Side-chain substitutions in an antibody Fv against a bacterial HMA domain-containing protein

The target is a bacterial HMA domain-containing protein: MEKNILKFKTSINCGGCIAKVTPYLDSVKGITKWEVDTTDKNKVLSVISDEVVESDIVNAVQQAGFKIEKIN

The starting Fv, numbered sequentially along each chain, is: VH: QVQLVQSGAEVRKPGASVKVSCKASGDGFAKYYMSWVRQAPGQGLEWMGGIIAMYDFANYAQAFQGRVTITANESTSTAYMELSSLRSEDTAIYYCARSELRGSEFDYWGAGTLVTVSS VL: DIQMTQSPSTLSASIGDRVTITCRASEGISDKLAWYQQKPGKAPKLLIYKASTLQSGAPSRFSGSGSGTDFTLTISSLQPDDFATYYCQQKIVLIVTFGGGTKLEIK

A model of the two together, with the target as the first chain:
């Protein structure tokens, strides 16, 4: 099983925002770990996964009410 | 084996509220996504919302935003759905259904609670 | 929200027929689709999850296929117990949508 590291620019900018997005991200099958760097200007969400989950991550963050864009 | 036991049938007048309960057996109530799904006579299934008790988090379908409140009591393993400002078109069977948080299917359903709204 | 379009809305068939019911999602949902059977006066019963996995206890004549946006439920040889209404359902994250249902009637 291969693990993938994915990074996204987001609008998740505070502890309260992290709490809001948590149920949505925790519902994505295949994510092994995730974190948001709210001190970064891009509010980078980093995700470690063992499945192809990019679209699920985008959907989760958007359902929580935040903007998201994959970083190359 | 998990069972979801729902409260009994209700009759209400237009403008009133109704609160339906769903008690889950088995372990791990707080981790599941407990949803409410309704079905009006002769109609299809309509998801109303769900709750994950461990996050104290409820999510609602847009059509029910502002009229439905979903809550849970972890110590009794019970989810609740309250629908306010009732209209005759709210007459339906209300089901509770369980999914694993990361699952996409409802593996257990309650037997349903008939709510009748009549003048 | 992701809309689920189910067809046909009503299907008439005879015992022994092979029947096919389709479900289309308005956006890609990968394999995050479930099929339910519902008989009058009863709660829906899970038949298939993850598009193609048969639920424990469901008859092997039921099969599911598809990925992305187009999904199919097939009953290989229709039995009397199969006359019911069938629903598809998606749950990608936390928003859930059902198809409109397919009523399977005896011809």
């Amino acid at each position: 099983m291969e693990k993938n590291i994915l990074k996204f620019k987001t609008s998740i900018n505070c502890g309260g925002c992290i709490a809001k997005v948590t149920p949505y991200l925790d519902s994505v099958k295949g994510i092994t770990k995730w974190e948001v760097d709210t001190t970064d200007k891009n509010k980078v969400l980093s995700v470690i996964s063992d499945e192809v989950v990019e679209s699920d991550i985008v959907n989760a963050v958007q359902q929580a009410g935040f903007k998201i864009e994959k970083i190359n | 084996q998990v069972q979801l036991v729902q409260s009994g049938a209700e009759v209400r007048k237009p403008g009133a509220s109704v609160k339906v309960s769903c008690k889950a057996s088995g372990d791990g109530f707080a981790k599941y996504y407990m949803s409410w799904v309704r079905q009006a006579p002769g109609q299809g299934l309509e998801w109303m919302g769900g709750i994950i008790a461990m996050y104290d988090f409820a999510n609602y379908a847009q059509a029910f935003q502002g009229r439905v409140t979903i809550t849970a009591n972890e110590s009794t393993s019970t989810a609740y759905m309250e629908l306010s400002s009732l209209r005759s078109e709210d007459t339906a069977i209300y089901y509770c259904a369980r999914s694993e948080l990361r699952g996409s299917e409802f593996d257990y359903w309650g037997a349903g609670t008939l709510v009748t709204v009549s003048s | 929200d992701i809309q689920m379009t189910q067809s046909p809305s009503t299907l008439s068939a005879s015992i022994g027929d092979r029947v096919t019911i389709t479900c289309r999602a308005s956006e890609g949902i990968s394999d995050k689709l479930a099929w339910y059977q519902q008989k009058p006066g009863k709660a829906p019963k899970l038949l298939i999850y993850k598009a193609s996995t048969l639920q424990s206890g469901a008859p092997s004549r039921f099969s599911g296929s598809g990925s992305g946006t187009d999904f199919t439920l097939t009953i290989s040889s229709l039995q009397p117990d199969d006359f019911a209404t069938y629903y598809c359902q998606q749950k990608i994250v936390l928003i859930v949508t059902f198809g409109g249902g397919t009523k399977l009637e005896i011809k």

Every structure here is a prediction, and every statement about binding is computed from those structures rather than measured.

The first mutant combines light V93I and L94I in CDR-L3, and the modelled interaction gets much weaker. In the starting design, light V93 nestles among target Y24, N59, A60 and Q63. Light L94 lies against target P23, Y24 and S27, and its backbone hydrogen bonds to Q63. The mutant cannot be placed reliably on the target. Both substitutions preserve hydrophobicity, so this helical surface is probably sensitive to size or branching. The starting design remains the incumbent, the best design so far and the parent of the next mutant.

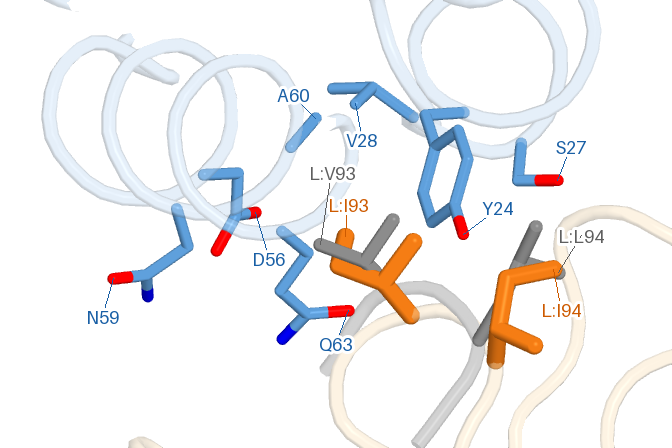
Light V93I and L94I near target Y24, S27, N59, A60 and Q63, with old side chains gray, new ones orange and target residues blue. Dashes in these pictures mark polar contacts in a single prediction; the text counts only contacts that most of the models share.

Light K50Q with light I95T is predicted to be neutral. In CDR-L2, K50 sits near the like-charged target K29, which the uncharged glutamine only grazes. In CDR-L3, threonine keeps the backbone hydrogen bond to target Q63 and trades the isoleucine's packing for another hydrogen bond. These plausible changes bring no net gain, and neither is kept.

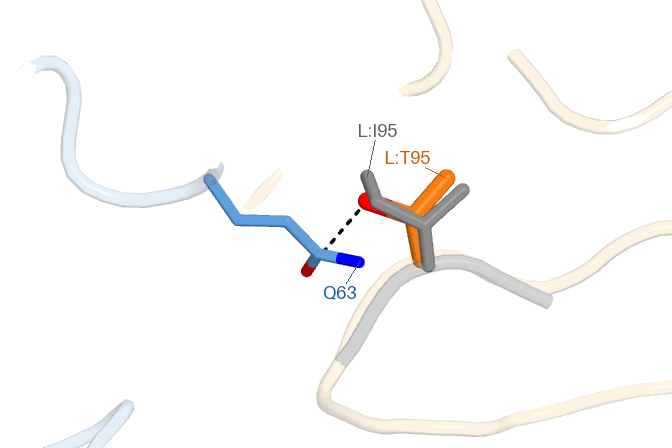
Light I95T beside target Q63.

Pairing heavy F57P with light I95L is predicted to weaken binding greatly. The ring of heavy F57, in CDR-H2, covers target P23 and Y24, while light I95 meets target Q63. No dependable complex emerges for the mutant. Proline removes the ring and restricts the backbone, a likely cause, although the leucine may contribute.

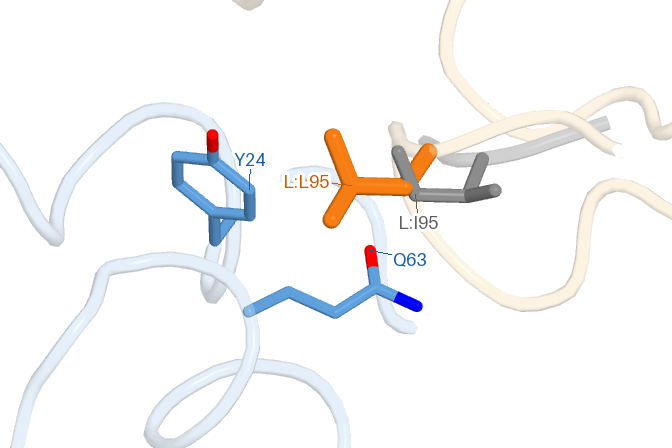
Light I95L with target Y24 and Q63.

With heavy L101I and light I92L, the modelled interaction gets weaker. Heavy L101 in CDR-H3 rests on target D26 and S27, whereas isoleucine reaches only D26. Light position 92 contacts target N59 with either side chain. Moving the branch nearer the backbone at heavy 101 may cost useful packing, and the pair is discarded.

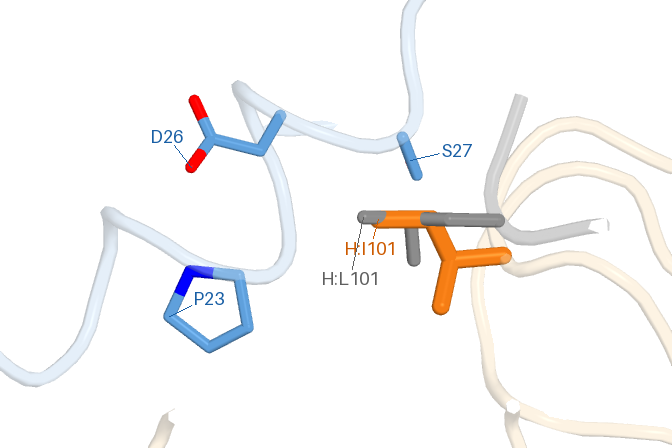
Heavy L101I with target P23, D26 and S27.

Heavy Y55L with light I92M is predicted to be strongly deleterious. In the incumbent, heavy Y55 of CDR-H2 lies across target T22, P23 and D26 and hydrogen bonds to D26, and light I92 touches target N59. The mutant's placement is uncertain. Leucine offers neither a broad ring nor a hydroxyl, which could explain the loss, but the flexible methionine cannot be excluded.

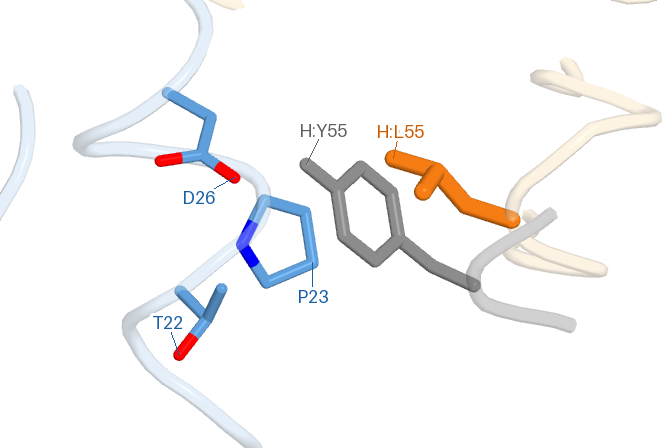
Heavy Y55L with target T22, P23 and D26.

The next mutant carries heavy I52L and Y55W, and its modelled interaction is far weaker. Heavy I52 only brushes target P23, so suspicion falls mainly on the loss of tyrosine. Tryptophan is aromatic, but its bulk and differently placed donor may not suit target D26. The model settles on no trustworthy arrangement in which to check this.

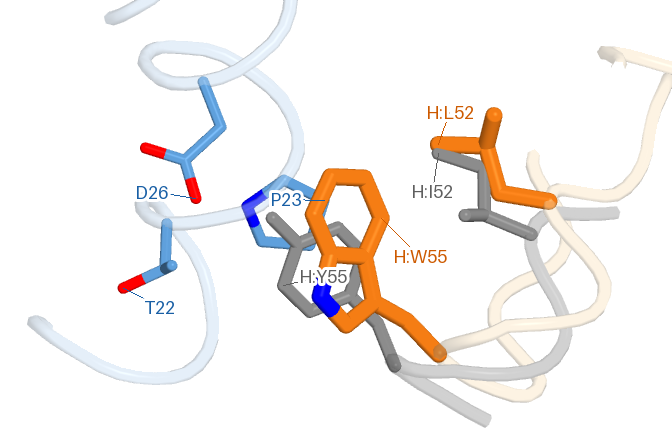
Heavy Y55W and I52L near target T22, P23 and D26.

Heavy F106L in CDR-H3 and light S30A in CDR-L1 leave predicted binding essentially unchanged. Neither position makes a lasting contact with the target before or after substitution. The smaller side chains appear tolerated, but the starting design stays the incumbent.

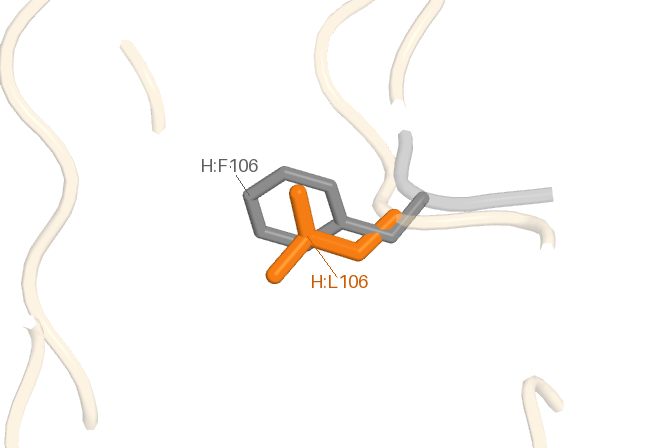
Heavy F106L, with no target residue near enough to draw.

Heavy S99T and S104A, both in CDR-H3, are together predicted to strengthen binding. Neither the old nor the new residues touch the target consistently, so contacts do not explain the gain. Adding a methyl at 99 and removing a hydroxyl at 104 may adjust the loop that presents heavy L101 and R102. Both substitutions pass into the new incumbent.

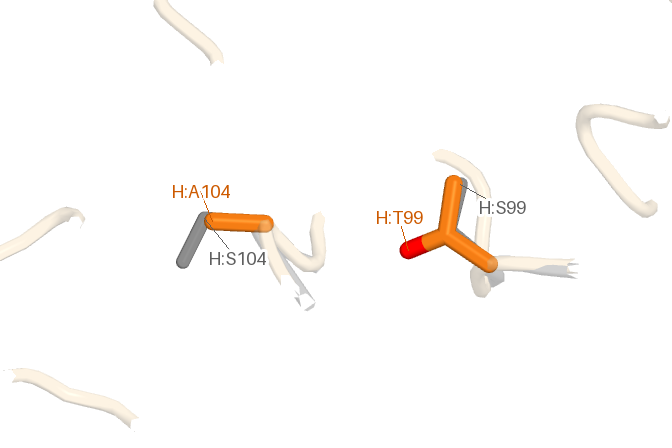
Heavy S99T and S104A, with no target residue within drawing range.

Combining heavy I52V and F57Y makes the modelled interaction much weaker. Valine gives up a marginal contact with target P23. Tyrosine still covers target P23 and Y24 and adds a hydrogen bond to Y24, as does heavy N59. However, heavy R102 loses its bond to the backbone of target I31, and light L94 leaves target S27. The added hydrogen bonds may come at the price of a poorer overall fit.

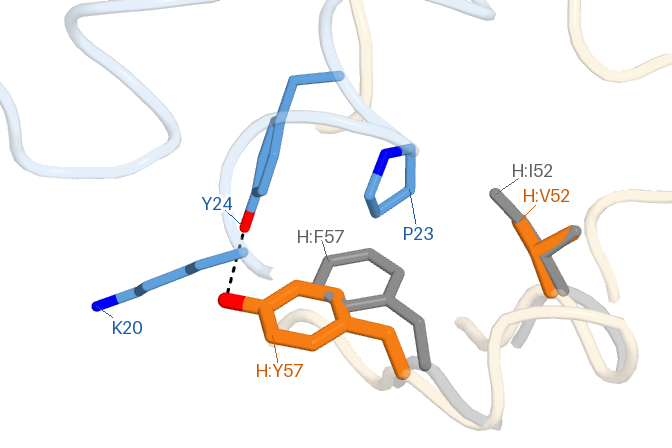
Heavy F57Y and I52V with target K20, P23 and Y24.

Heavy Y55F with heavy R102E is predicted to be severely deleterious. In the incumbent, heavy R102 stretches along target S27, V28 and K29 and hydrogen bonds to the backbones of D26 and I31. Glutamate cannot donate to backbone carbonyls and would bring negative charge near target D26, while phenylalanine lacks the tyrosine hydroxyl that can bond to that residue. Either change could explain why no convincing complex is found.

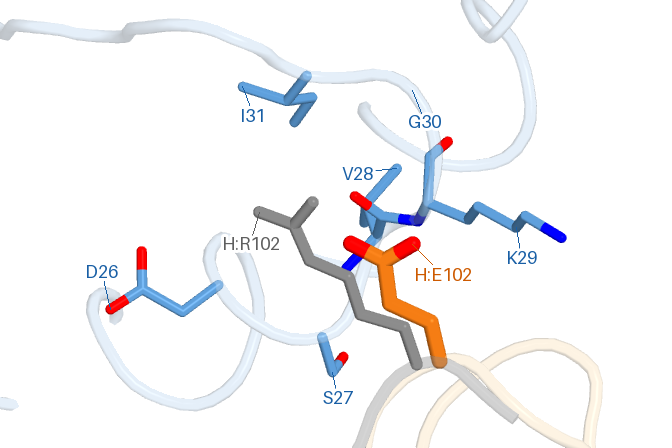
Heavy R102E, laid onto the earlier design's pose, beside target residues D26 through I31.

Heavy F57V and N59L are predicted to weaken binding sharply. Valine retains target P23 but falls short of Y24. The leucine now presses against target Y24, which heavy N59 only skimmed, yet this evidently does not compensate. Across the interface, light I92 loses its packing with target N59 and the backbone hydrogen bond it makes to target Q63 in this incumbent, suggesting that the disturbance spreads.

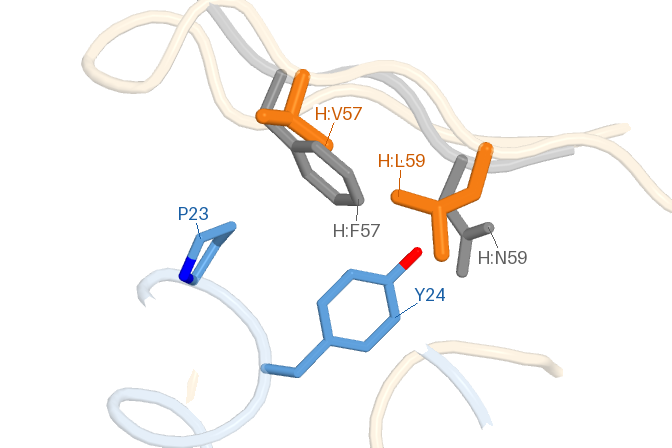
Heavy F57V and N59L with target P23 and Y24.

When heavy Y55L is paired with light I92V, the modelled interaction gets much weaker. Valine preserves the contacts with target N59 and Q63, but leucine holds only target P23, losing T22 and D26. Heavy L101 also leaves target D26, and heavy R102 loses its bond to target I31. New contacts from heavy N59 to target Y24 and from the light I95 backbone to target Q63 do not make up the difference. Two poor results with different partners implicate Y55L.

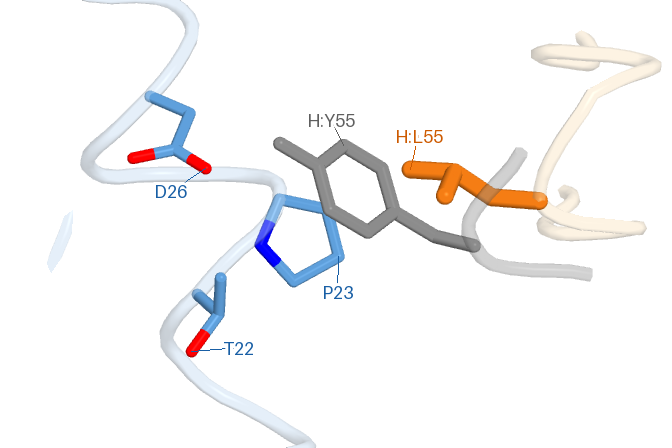
Heavy Y55L alongside target T22, P23 and D26.

Heavy R102G with light I92N is predicted to be deleterious. Glycine forfeits the arginine's hydrogen bonds and makes only glancing contact with target S27 and K29. Asparagine replaces packing against target N59 with a hydrogen bond and keeps the backbone bond to Q63. The missing arginine is the likelier cause, though the pair does not isolate it.

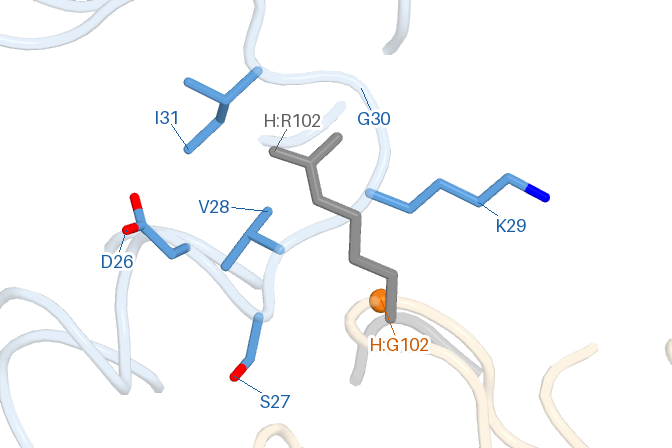
Heavy R102G beside target residues D26 through I31.

A mutant bearing light V93N and I95Q has a far weaker modelled interaction. Asparagine still meets target Y24 and Q63 and bonds to the backbone of target N59, but loses the valine's packing with N59 and A60. Glutamine scarcely reaches target Q63. Light I92 also loses both its contacts, and the salt bridge from light K32 to target D56 breaks. A polar amide seems poorly suited to the snug site around light 93.

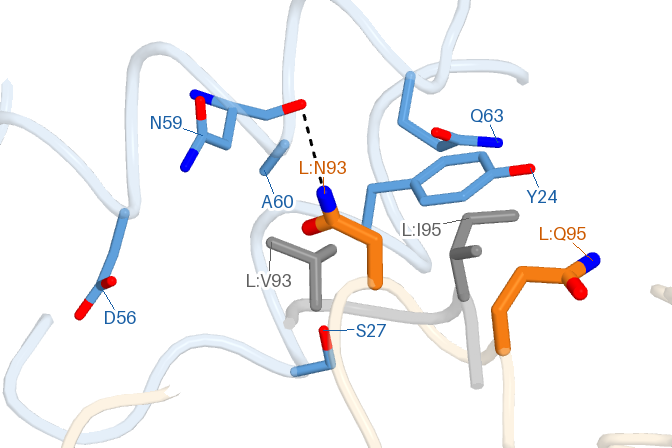
Light V93N and I95Q with target Y24, S27, D56, N59, A60 and Q63.

Light K32R and I92L are predicted to weaken binding drastically. In the incumbent, light K32 of CDR-L1 pairs with target D56, and light I92 engages target N59 and Q63. The mutant has no well-defined binding mode. Charge and hydrophobicity are conserved, so shape is a plausible cause. I92L has now appeared in two deleterious pairs, but never alone.

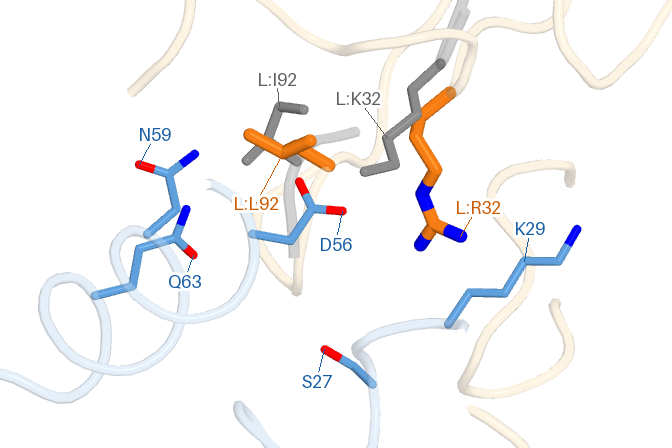
Light I92L and K32R with target S27, K29, D56, N59 and Q63.

With heavy G103A and light I29N, the modelled interaction gets stronger. Neither position has a persistent target contact in either form, and the salt bridge from light K32 to target D56 is lost, so the contacts offer no explanation. Alanine might stiffen CDR-H3 next to R102, or asparagine might reshape CDR-L1. This mutant becomes the incumbent, retaining heavy S99T and S104A.

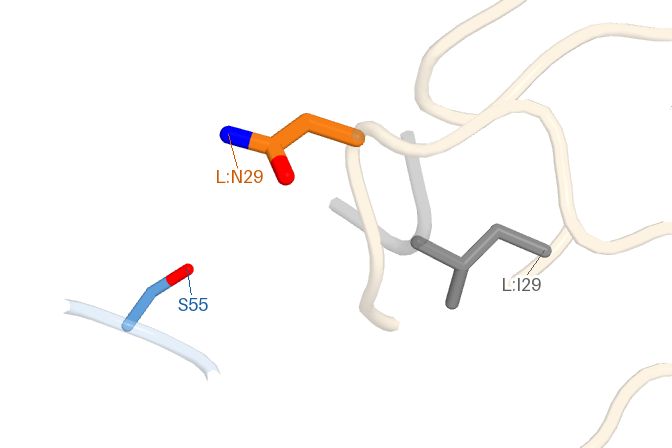
Light I29N near target S55.

Heavy F57L with light S30A is predicted to be neutral. Leucine reaches both target P23 and Y24, suggesting that a ring is dispensable here, and light 30 stays off the target. Hydrogen bonds appear from heavy N59 to target Y24 and from light E27 to target N59. Against this, light D31 approaches the like-charged target E51, heavy Y55 loses packing with target T22 and D26, and heavy R102 loses its bond to target I31. These changes may cancel, and the incumbent stands.

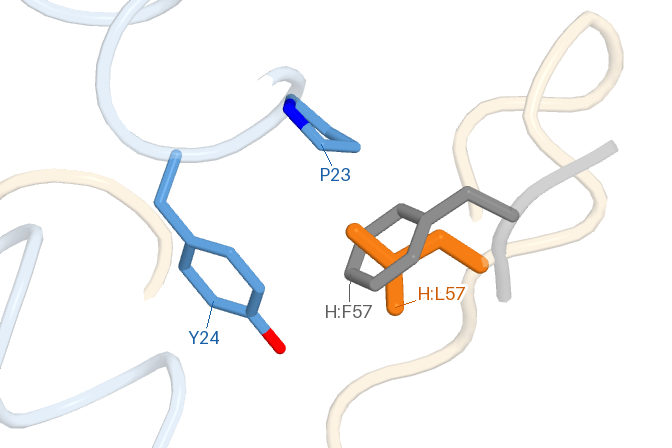
Heavy F57L with target P23 and Y24.

Heavy Y32K in CDR-H1, together with light S30A, is predicted to be beneficial. Neither site holds a steady target contact before or after, so the effect is probably indirect. Heavy N59 gains a hydrogen bond to target Y24, heavy R102 adds one to the backbone of target V28, and light D31 forms a salt bridge with target K29. S30A appeared in two neutral pairs, which hints at a role for Y32K without establishing it. Both are kept.

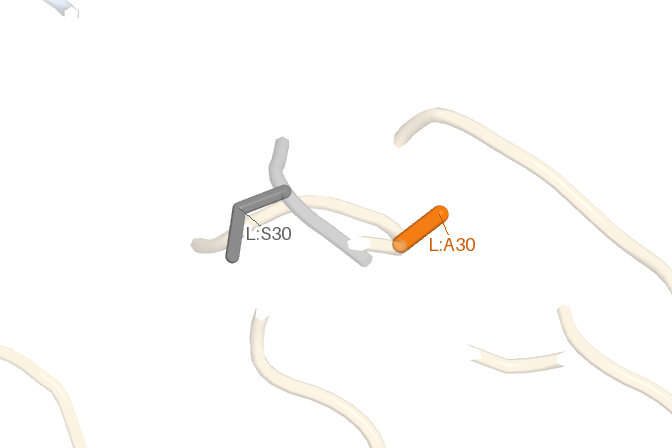
Light S30A, with no target residue close enough to show.

This incumbent is the best design overall. It carries heavy Y32K, S99T, G103A and S104A with light I29N and S30A, has a confidently modelled interface, and is predicted to bind much more strongly than the starting Fv.

Its sequence is: VH: QVQLVQSGAEVRKPGASVKVSCKASGDGFAKKYMSWVRQAPGQGLEWMGGIIAMYDFANYAQAFQGRVTITANESTSTAYMELSSLRSEDTAIYYCARTELRAAEFDYWGAGTLVTVSS VL: DIQMTQSPSTLSASIGDRVTITCRASEGNADKLAWYQQKPGKAPKLLIYKASTLQSGAPSRFSGSGSGTDFTLTISSLQPDDFATYYCQQKIVLIVTFGGGTKLEIK

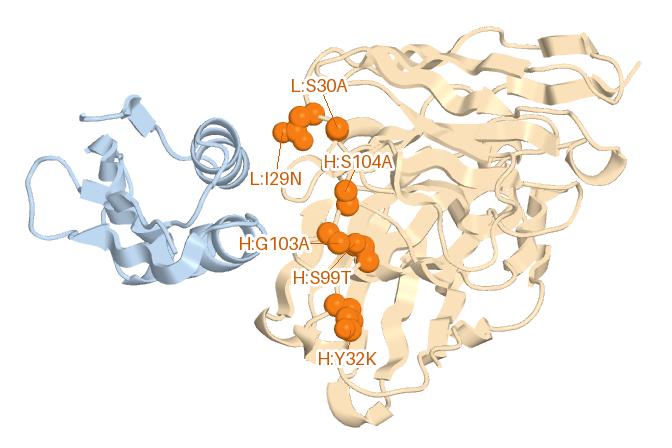
The whole final complex, with the target pale blue, the binder pale orange and side chains that differ from the start as orange spheres.

On the heavy chain, the predictions favor tyrosine at 55 to cover target T22 and P23 and bond to D26, and a nonpolar residue at 57, phenylalanine or leucine, long enough to reach target P23 and Y24. They favor leucine at heavy 101 against target D26 and S27, and arginine at heavy 102 to donate hydrogen bonds to the target backbone at D26, V28 and I31.

On the light chain, they favor the hydrophobic run of I92, V93 and L94 against the target helices, with backbone hydrogen bonds to target Q63. Around this core, the final model pairs light D31 with target K29, light E27 with target N59 and heavy N59 with target Y24, and restores the bridge from light K32 to target D56. Light 50 and 95 appear more tolerant, accepting glutamine and threonine together.

Because substitutions come in pairs, these preferences remain inferences. The predictions disfavor replacing heavy Y55 or R102, putting proline, valine or tyrosine at heavy 57, and altering the shape or polarity of light 92 to 94, even by swapping leucine and isoleucine. An extra hydrogen bond alone is no assurance of improvement. Every predicted gain comes from keeping the contacting side chains and changing loop residues that make no steady contact with the target.